# Reading a nanobody interface on a cupin protein, mutation by mutation

The starting design is a nanobody (VHH) modelled against a cupin domain-containing protein from Bacillota. Every structure and binding effect described here is computed, not measured.

Target sequence: MEIVKKEHFFDGAGHVIFKHLLTNEQLNEKCRVYAEVTLEPGCEIGYHVHHGDAETFYILSGEGEFNDNGTVRIIKKGDVTYTPSNVGHSLINKGSANLVLMALIIYD

Starting design: QLQLVESGGGLVQAGGSLRLSCTASGSGYTMGWFRQGPGKEREFVAVITRSGGSTYYVDSVKGRFTISRDNAKNTLYLQMNSLKSEDTAVYYCAAYGAREPGFPYWGKGTRVTVSS

Structure prediction before any mutation:
Amino acid sequence: MEIVKKEHFFDGAGHVIFKHLLTNEQLNEKCRVYAEVTLEPGCEIGYHVHHGDAETFYILSGEGEFNDNGTVRIIKKGDVTYTPSNVGHSLINKGSANLVLMALIIYD
Amino acid sequence: QLQLVESGGGLVQAGGSLRLSCTASGSGYTMGWFRQGPGKEREFVAVITRSGGSTYYVDSVKGRFTISRDNAKNTLYLQMNSLKSEDTAVYYCAAYGAREPGFPYWGKGTRVTVSS
């Protein structure tokens, strides 16, 4: 299990903390990412488009502003997002508590 | 840190073919091609996994373009057939390592011009 901090992730505000749950060998090219992700207050996963893969967020705690292909909505504990290939998304924590989610990226 | 160097661009007539190459300074990367046409945003073209076991293409190039790799040479290829004027662009090699989101590594590009 590896913890990685990415500054200005996809040109977003602040940083994003990834807790990678599987090693490269365990992922075995079946999926690209399986991680617990933390956005501290003010932190953002900047807007980006998926190419040949799709991403699901499952929100564990906190809330965030999710841009779903240009449509913005609030997501919170228990919510699930799905962004297919050729679609963009972003997520920002504008609140005061940590936003914690599970991220899974599956190849097409 | 990872260096990507494209080659093989040039001028070609519509309906023609061209093969692009990209040499990587290291191994273990998923690699792909993007392109940027005149006055347009950079767009995804194709990607191939580290092992070469999976490929994915944007719809506009399916059946015309083939992505492949030679891991012994750390080289990525794009075979472009049945070229159209809308394929005119600077083509960029891009890559990512294990668990890296997005494409953090980019070449400087190679220019392809398709004349009618």

Residues are numbered sequentially along each chain, not by an antibody scheme.

The binder's CDR3 loop supplies much of the interface. Its Tyr96 rests against target Arg32, which also hydrogen-bonds to the backbone of binder Glu100 and Gly102. Binder Arg99 forms a salt bridge with target Glu2, and binder Pro101 meets target Phe9 and Phe10. In CDR2, Arg50 and Ser51 engage target Glu29, while binder Phe34, Phe44 and Tyr56 gather around target His51.

## The aromatic patch and the contacts around CDR2

Trial 1 combines Ala98Leu with Pro101Tyr, and the variant outperforms the starting design in silico. Leucine keeps alanine's contact with target Asn24. Tyrosine still meets target Phe9 and Phe10 but also reaches Phe18 and Val33, while binder Arg99 loses contact with target Leu27. Fuller coverage of this nonpolar patch may explain the gain, although neither mutation is tested alone. Both are carried forward.

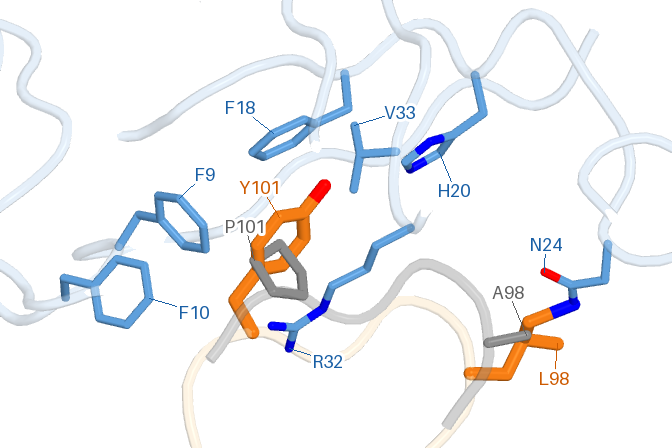
Pro101Tyr and Ala98Leu near target Phe9, Phe10, Phe18 and Asn24, with old side chains gray, new ones orange and target residues blue. Throughout, dashed lines are the polar contacts of just the one model drawn; the text counts only contacts that most of the models share.

Trial 2 introduces Thr49His and Tyr101Arg, and comes out far behind the best design so far in the prediction. Beforehand, binder Thr49 hydrogen-bonds to target Glu29 and touches Tyr107, and binder Tyr101 covers the aromatic patch. The variant cannot be placed reliably, so its contacts are unknown and either mutation could be responsible.

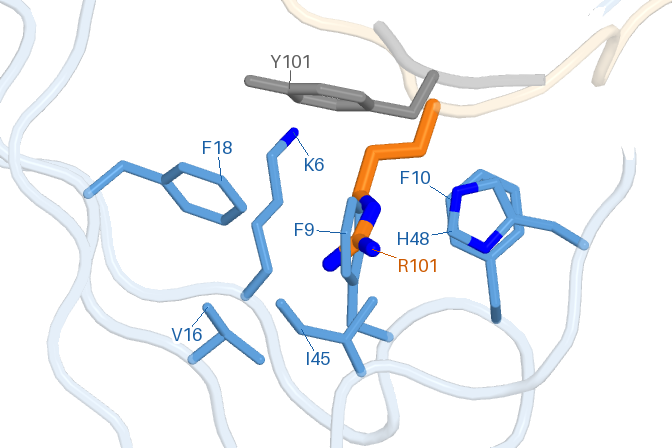
Tyr101Arg, laid onto the earlier design's pose, beside target Phe9, Phe10 and Phe18.

In trial 3, Tyr101Asn alone is predicted to be strongly deleterious. No dependable binding arrangement emerges. A small polar amide is probably a poor substitute for a ring lying among the target's phenylalanines.

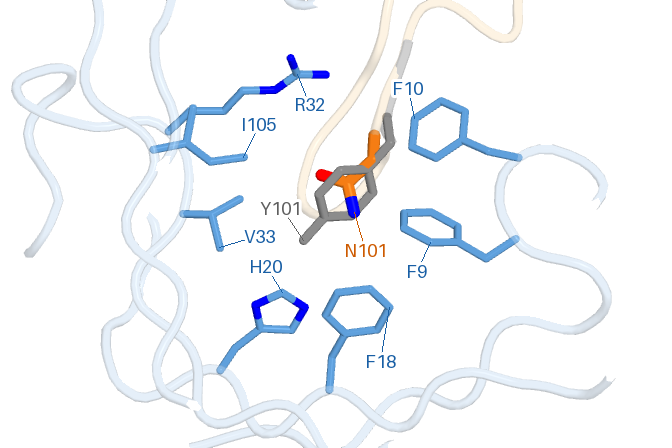
Tyr101Asn with target Phe9, Phe10, Phe18 and Val33.

Trial 4 pairs Tyr56His with Phe103Thr, and the predicted effect is strongly negative. In the best design so far, binder Tyr56 contacts target Gly52, Ser85 and Asp108 and hydrogen-bonds to Asn86, while binder Phe103 leans on target His51. Shrinking both side chains may remove useful packing, but the variant's position is too uncertain to tell.

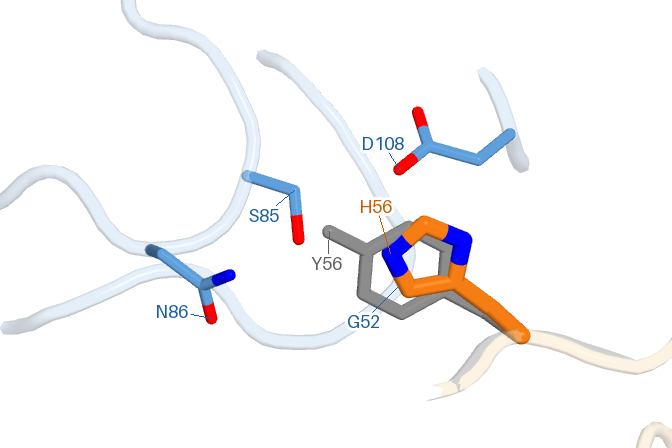
Tyr56His, superimposed on the earlier design's pose, near target Gly52, Ser85, Asn86 and Asp108.

Trial 5 makes Arg50Glu, which comes out far ahead in the prediction. Arginine's packing and salt bridge with target Glu29 disappear, the backbone hydrogen bond stays, and like charges now sit close together. Those local changes do not explain the gain.

Elsewhere, binder Leu98 gains contact with target Leu27 and Glu29, and binder Arg99 trades a hydrogen bond to the backbone of target Leu22 for one to Asn24. Binder Tyr56 leaves target Asp108. The loops may settle better overall, a reminder to look beyond the mutated residue. Glu50 joins Leu98 and Tyr101 in the best design so far.

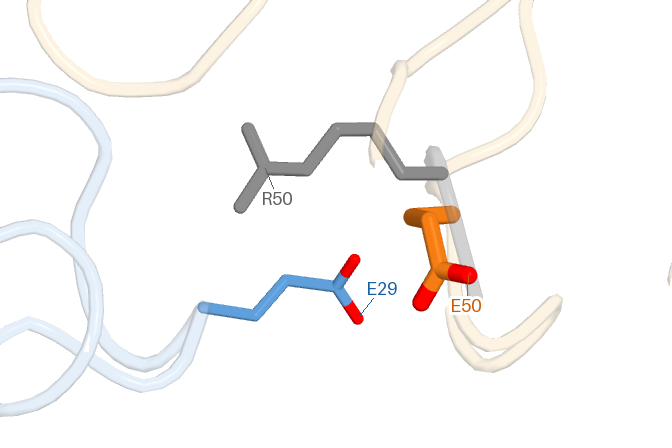
Arg50Glu beside target Glu29.

## CDR3 around target Arg32 and the aromatic patch

With Tyr96Lys, trial 6 underperforms by a wide margin in silico. Tyrosine lies against target Arg32, whereas the lysine variant has no trustworthy placement. Aromatic rings pair well with arginine's flat, charged end, and a positive lysine there may be repelled.

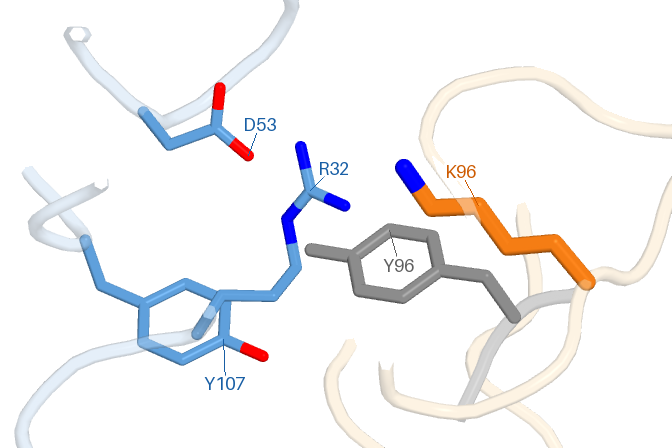
Tyr96Lys with target Arg32, Asp53 and Tyr107.

Trial 7 tests Tyr96Trp, and the predicted effect is again strongly negative. The modelled complex is too uncertain to show whether the new ring meets target Arg32. Aromatic character alone appears insufficient, so tyrosine's size or hydroxyl may matter.

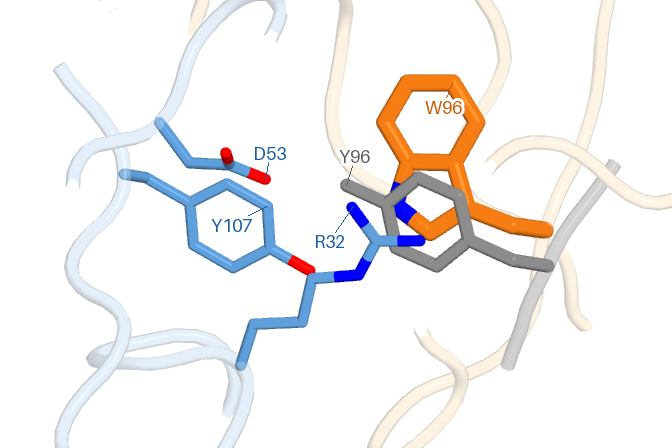
Tyr96Trp near target Arg32, Asp53 and Tyr107.

Tyr101Glu, in trial 8, is predicted to be highly deleterious. In the best design so far, the tyrosine touches target Phe9, Phe10, Phe18, Val33, Glu55 and Ile105 and hydrogen-bonds to Glu55. Glutamate retains only the packing against Phe9 and Phe10 and brings a negative charge near Glu55. Binder Leu98 and Arg99 also lose contacts. Reduced burial and charge repulsion probably both contribute.

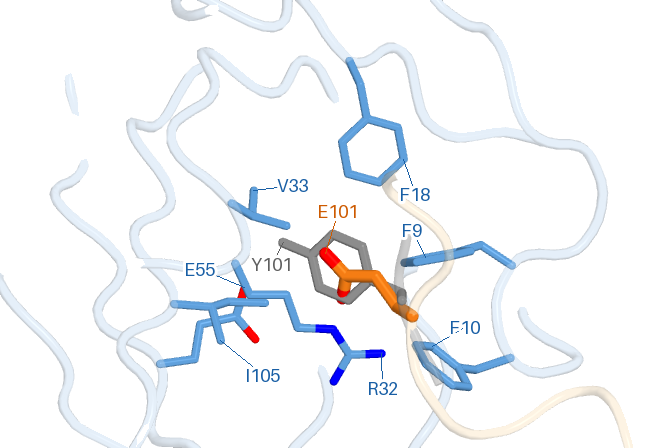
Tyr101Glu among target Phe9, Phe10, Phe18, Glu55 and Ile105.

Trial 9, Gly102Asn, falls far behind in the prediction. Asparagine touches target Phe10, but glycine's backbone hydrogen bond to target Arg32 is gone. Other contacts shift too, with binder Tyr101 reaching target Lys6 and binder Leu98 leaving target Leu27 and Glu29. Glycine may permit a loop shape that the added side chain disturbs.

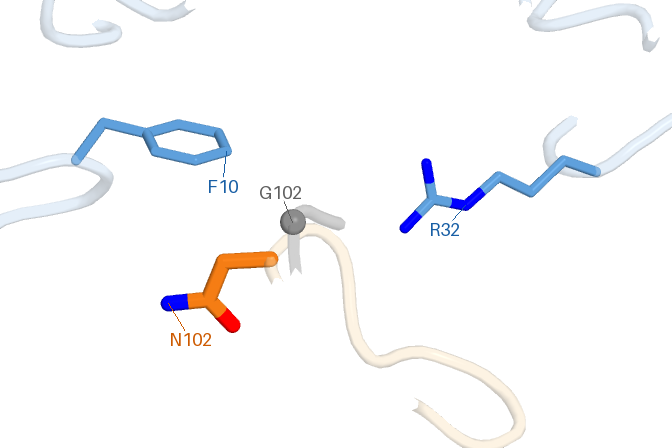
Gly102Asn with target Phe10 and Arg32.

## The target surface from His20 to Arg32

In trial 10, Thr49Ser has a large negative predicted effect. Threonine sits against target Glu29 and Tyr107, while serine makes no consistent contact. Binder Glu50 also loses its backbone hydrogen bond to target Glu29. The side chains differ by just a methyl group, which seems to provide packing and help position the neighbouring backbone.

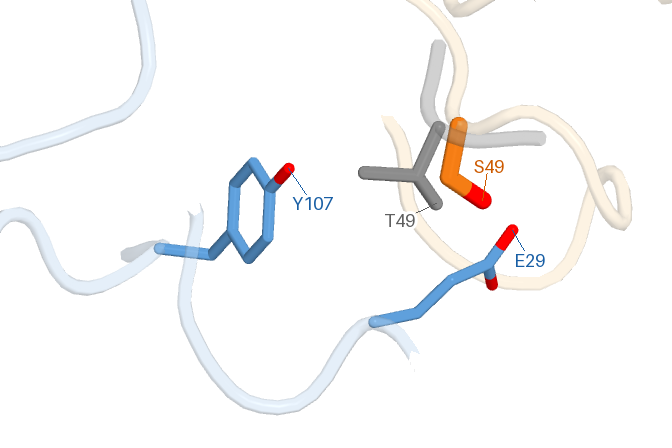
Thr49Ser beside target Glu29 and Tyr107.

Trial 11 makes Arg99Thr and greatly underperforms in silico. Arginine forms a salt bridge with target Glu2, lies along His20 and Leu27, hydrogen-bonds to Asn24 and pairs backbone to backbone with Arg32. The variant yields no reliable complex, plausibly because a short, neutral side chain cannot span this surface.

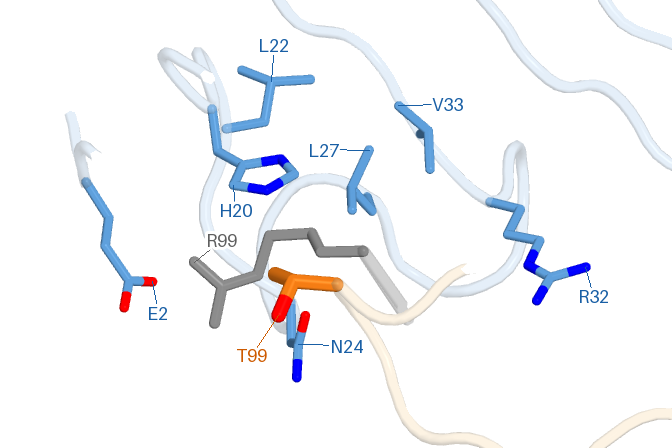
Arg99Thr, laid onto the earlier design's pose, with target Glu2, His20, Asn24 and Leu27.

Glu50Asp and Leu98Met, combined in trial 12, are predicted to be strongly deleterious. Aspartate keeps a negative charge near target Glu29 but loses the backbone hydrogen bond to it. Methionine retains leucine's contacts with target Asn24 and Leu27 but not Glu29. Binder Arg99 loses its backbone pairing with target Arg32, and gains elsewhere, including at binder Tyr56, apparently do not compensate. The effects of the two mutations cannot be separated.

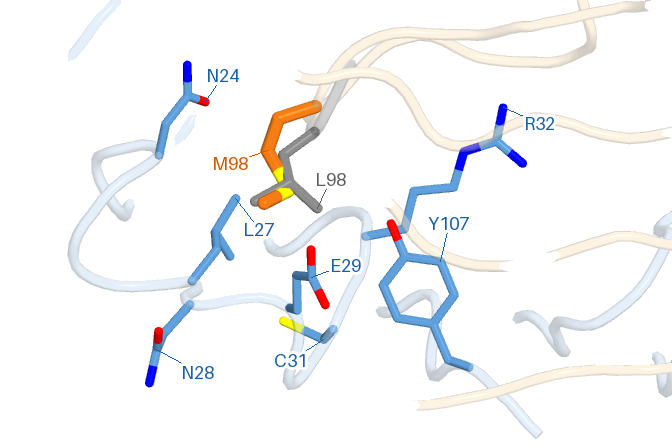
Leu98Met near target Asn24, Leu27 and Glu29.

Trial 13 tries Tyr96Glu, which comes out far behind in the prediction. Glutamate preserves the contact with target Arg32 and even adds a salt bridge. However, binder Gly102 loses its backbone hydrogen bond to that arginine, and binder Leu98 withdraws from target Leu27 and Glu29. The new charge pair seems to come at the expense of the loop's wider fit.

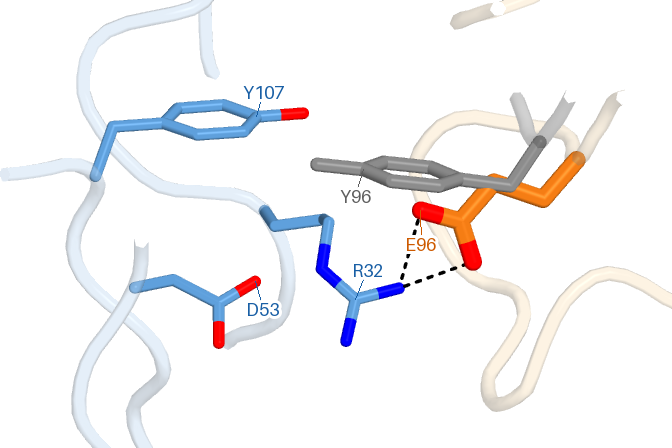
Tyr96Glu alongside target Arg32, Asp53 and Tyr107.

## The target loops at His51 and Ser85

For Tyr56Trp, in trial 14, the predicted effect is large and negative. Tyrosine contacts target His51, Gly52 and Ser85. Tryptophan gives up His51, adds Asn86 and Asp108, and hydrogen-bonds to Asp108. Losing His51 may matter, but the contacts do not clearly account for so large a drop.

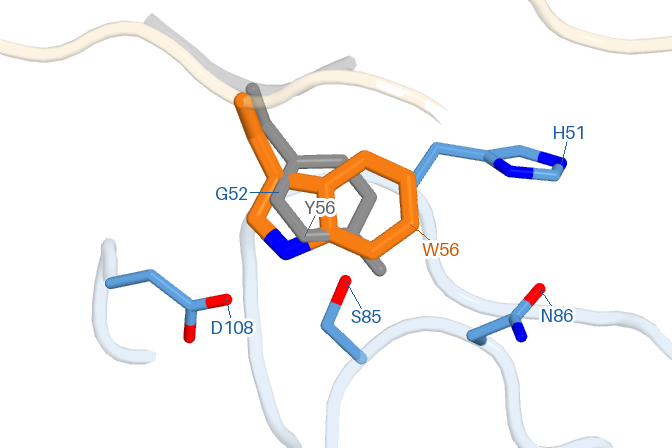
Tyr56Trp with target His51, Gly52, Ser85, Asn86 and Asp108.

## Across the CDR2 and CDR3 contacts

Trial 15 joins Thr49Tyr to Arg99Leu and underperforms severely in silico. The variant has no credible placement. Tyrosine might crowd threonine's site by target Glu29 and Tyr107, and leucine cannot reproduce arginine's salt bridge to target Glu2, so either could contribute.

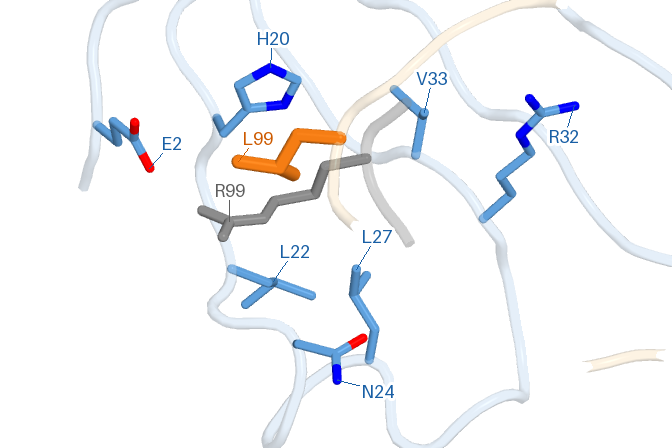
Arg99Leu near target Glu2, His20, Asn24 and Leu27.

In trial 16, Ser51Asp and Arg99Lys together are predicted to be highly deleterious. Serine hydrogen-bonds to target Glu29 through both backbone and side chain, whereas aspartate only grazes it. Binder Glu50 loses its backbone bond there too. Lysine keeps the salt bridge to target Glu2 and much of arginine's packing, but hydrogen-bonds to the backbone of target Leu22 instead of Asn24. Disruption around Glu29 is a plausible cause, though lysine may share responsibility.

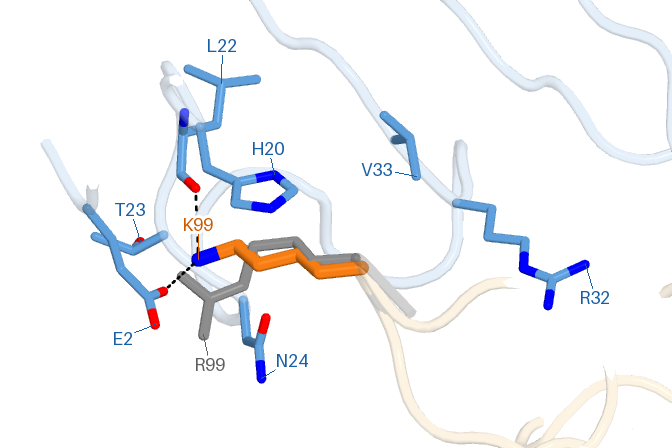
Arg99Lys with target Glu2, His20, Leu22, Thr23 and Asn24.

Trial 17 combines Tyr96Arg and Tyr101Pro, landing far behind in the prediction. It removes the rings that meet target Arg32 and the aromatic patch, and no convincing binding arrangement remains. Proline is compatible with the starting interface, which casts suspicion on placing arginine beside Arg32, but that mutation is not isolated.

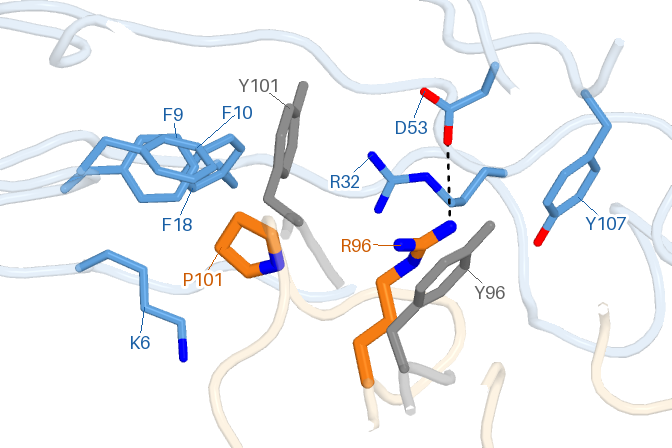
Tyr101Pro and Tyr96Arg with target Phe9, Phe10, Phe18 and Arg32.

## The whole interface

The best design overall comes from trial 5 and carries Arg50Glu, Ala98Leu and Pro101Tyr. It far outperforms the starting design in silico, and its interface is predicted with confidence.

Final design: QLQLVESGGGLVQAGGSLRLSCTASGSGYTMGWFRQGPGKEREFVAVITESGGSTYYVDSVKGRFTISRDNAKNTLYLQMNSLKSEDTAVYYCAAYGLREYGFPYWGKGTRVTVSS

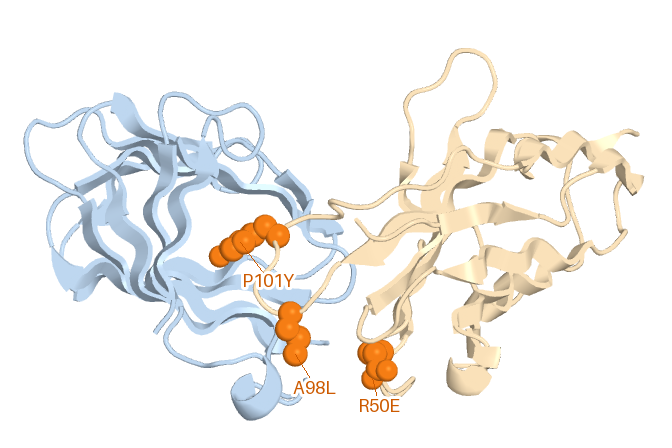
The final complex, with the target pale blue, the binder pale orange and the side chains that differ from the start as orange spheres.

In CDR3, the predictions favor tyrosine at binder position 101, where its ring covers the target's aromatic patch and it hydrogen-bonds to target Glu55. They also favor Tyr96 against target Arg32, a long, positive Arg99 reaching target Glu2, and Gly102 preserving a backbone bond to Arg32. Binder Leu98 fits beside target Asn24, Leu27 and Glu29, though its separate contribution is unknown.

Around target Glu29, the predictions favor binder Thr49 for packing, Ser51 for hydrogen bonding and, despite the like charge, glutamate over arginine at position 50 with its backbone bond intact. Binder Tyr56 is preferred to tryptophan near target His51, alongside the untested framework residues Phe34 and Phe44.

The changes to avoid, by these predictions, are small polar or charged side chains in place of the CDR3 tyrosines, larger rings at binder positions 56 and 96, and mutations that sacrifice backbone hydrogen bonds to target Glu29 or Arg32, even when they add a salt bridge.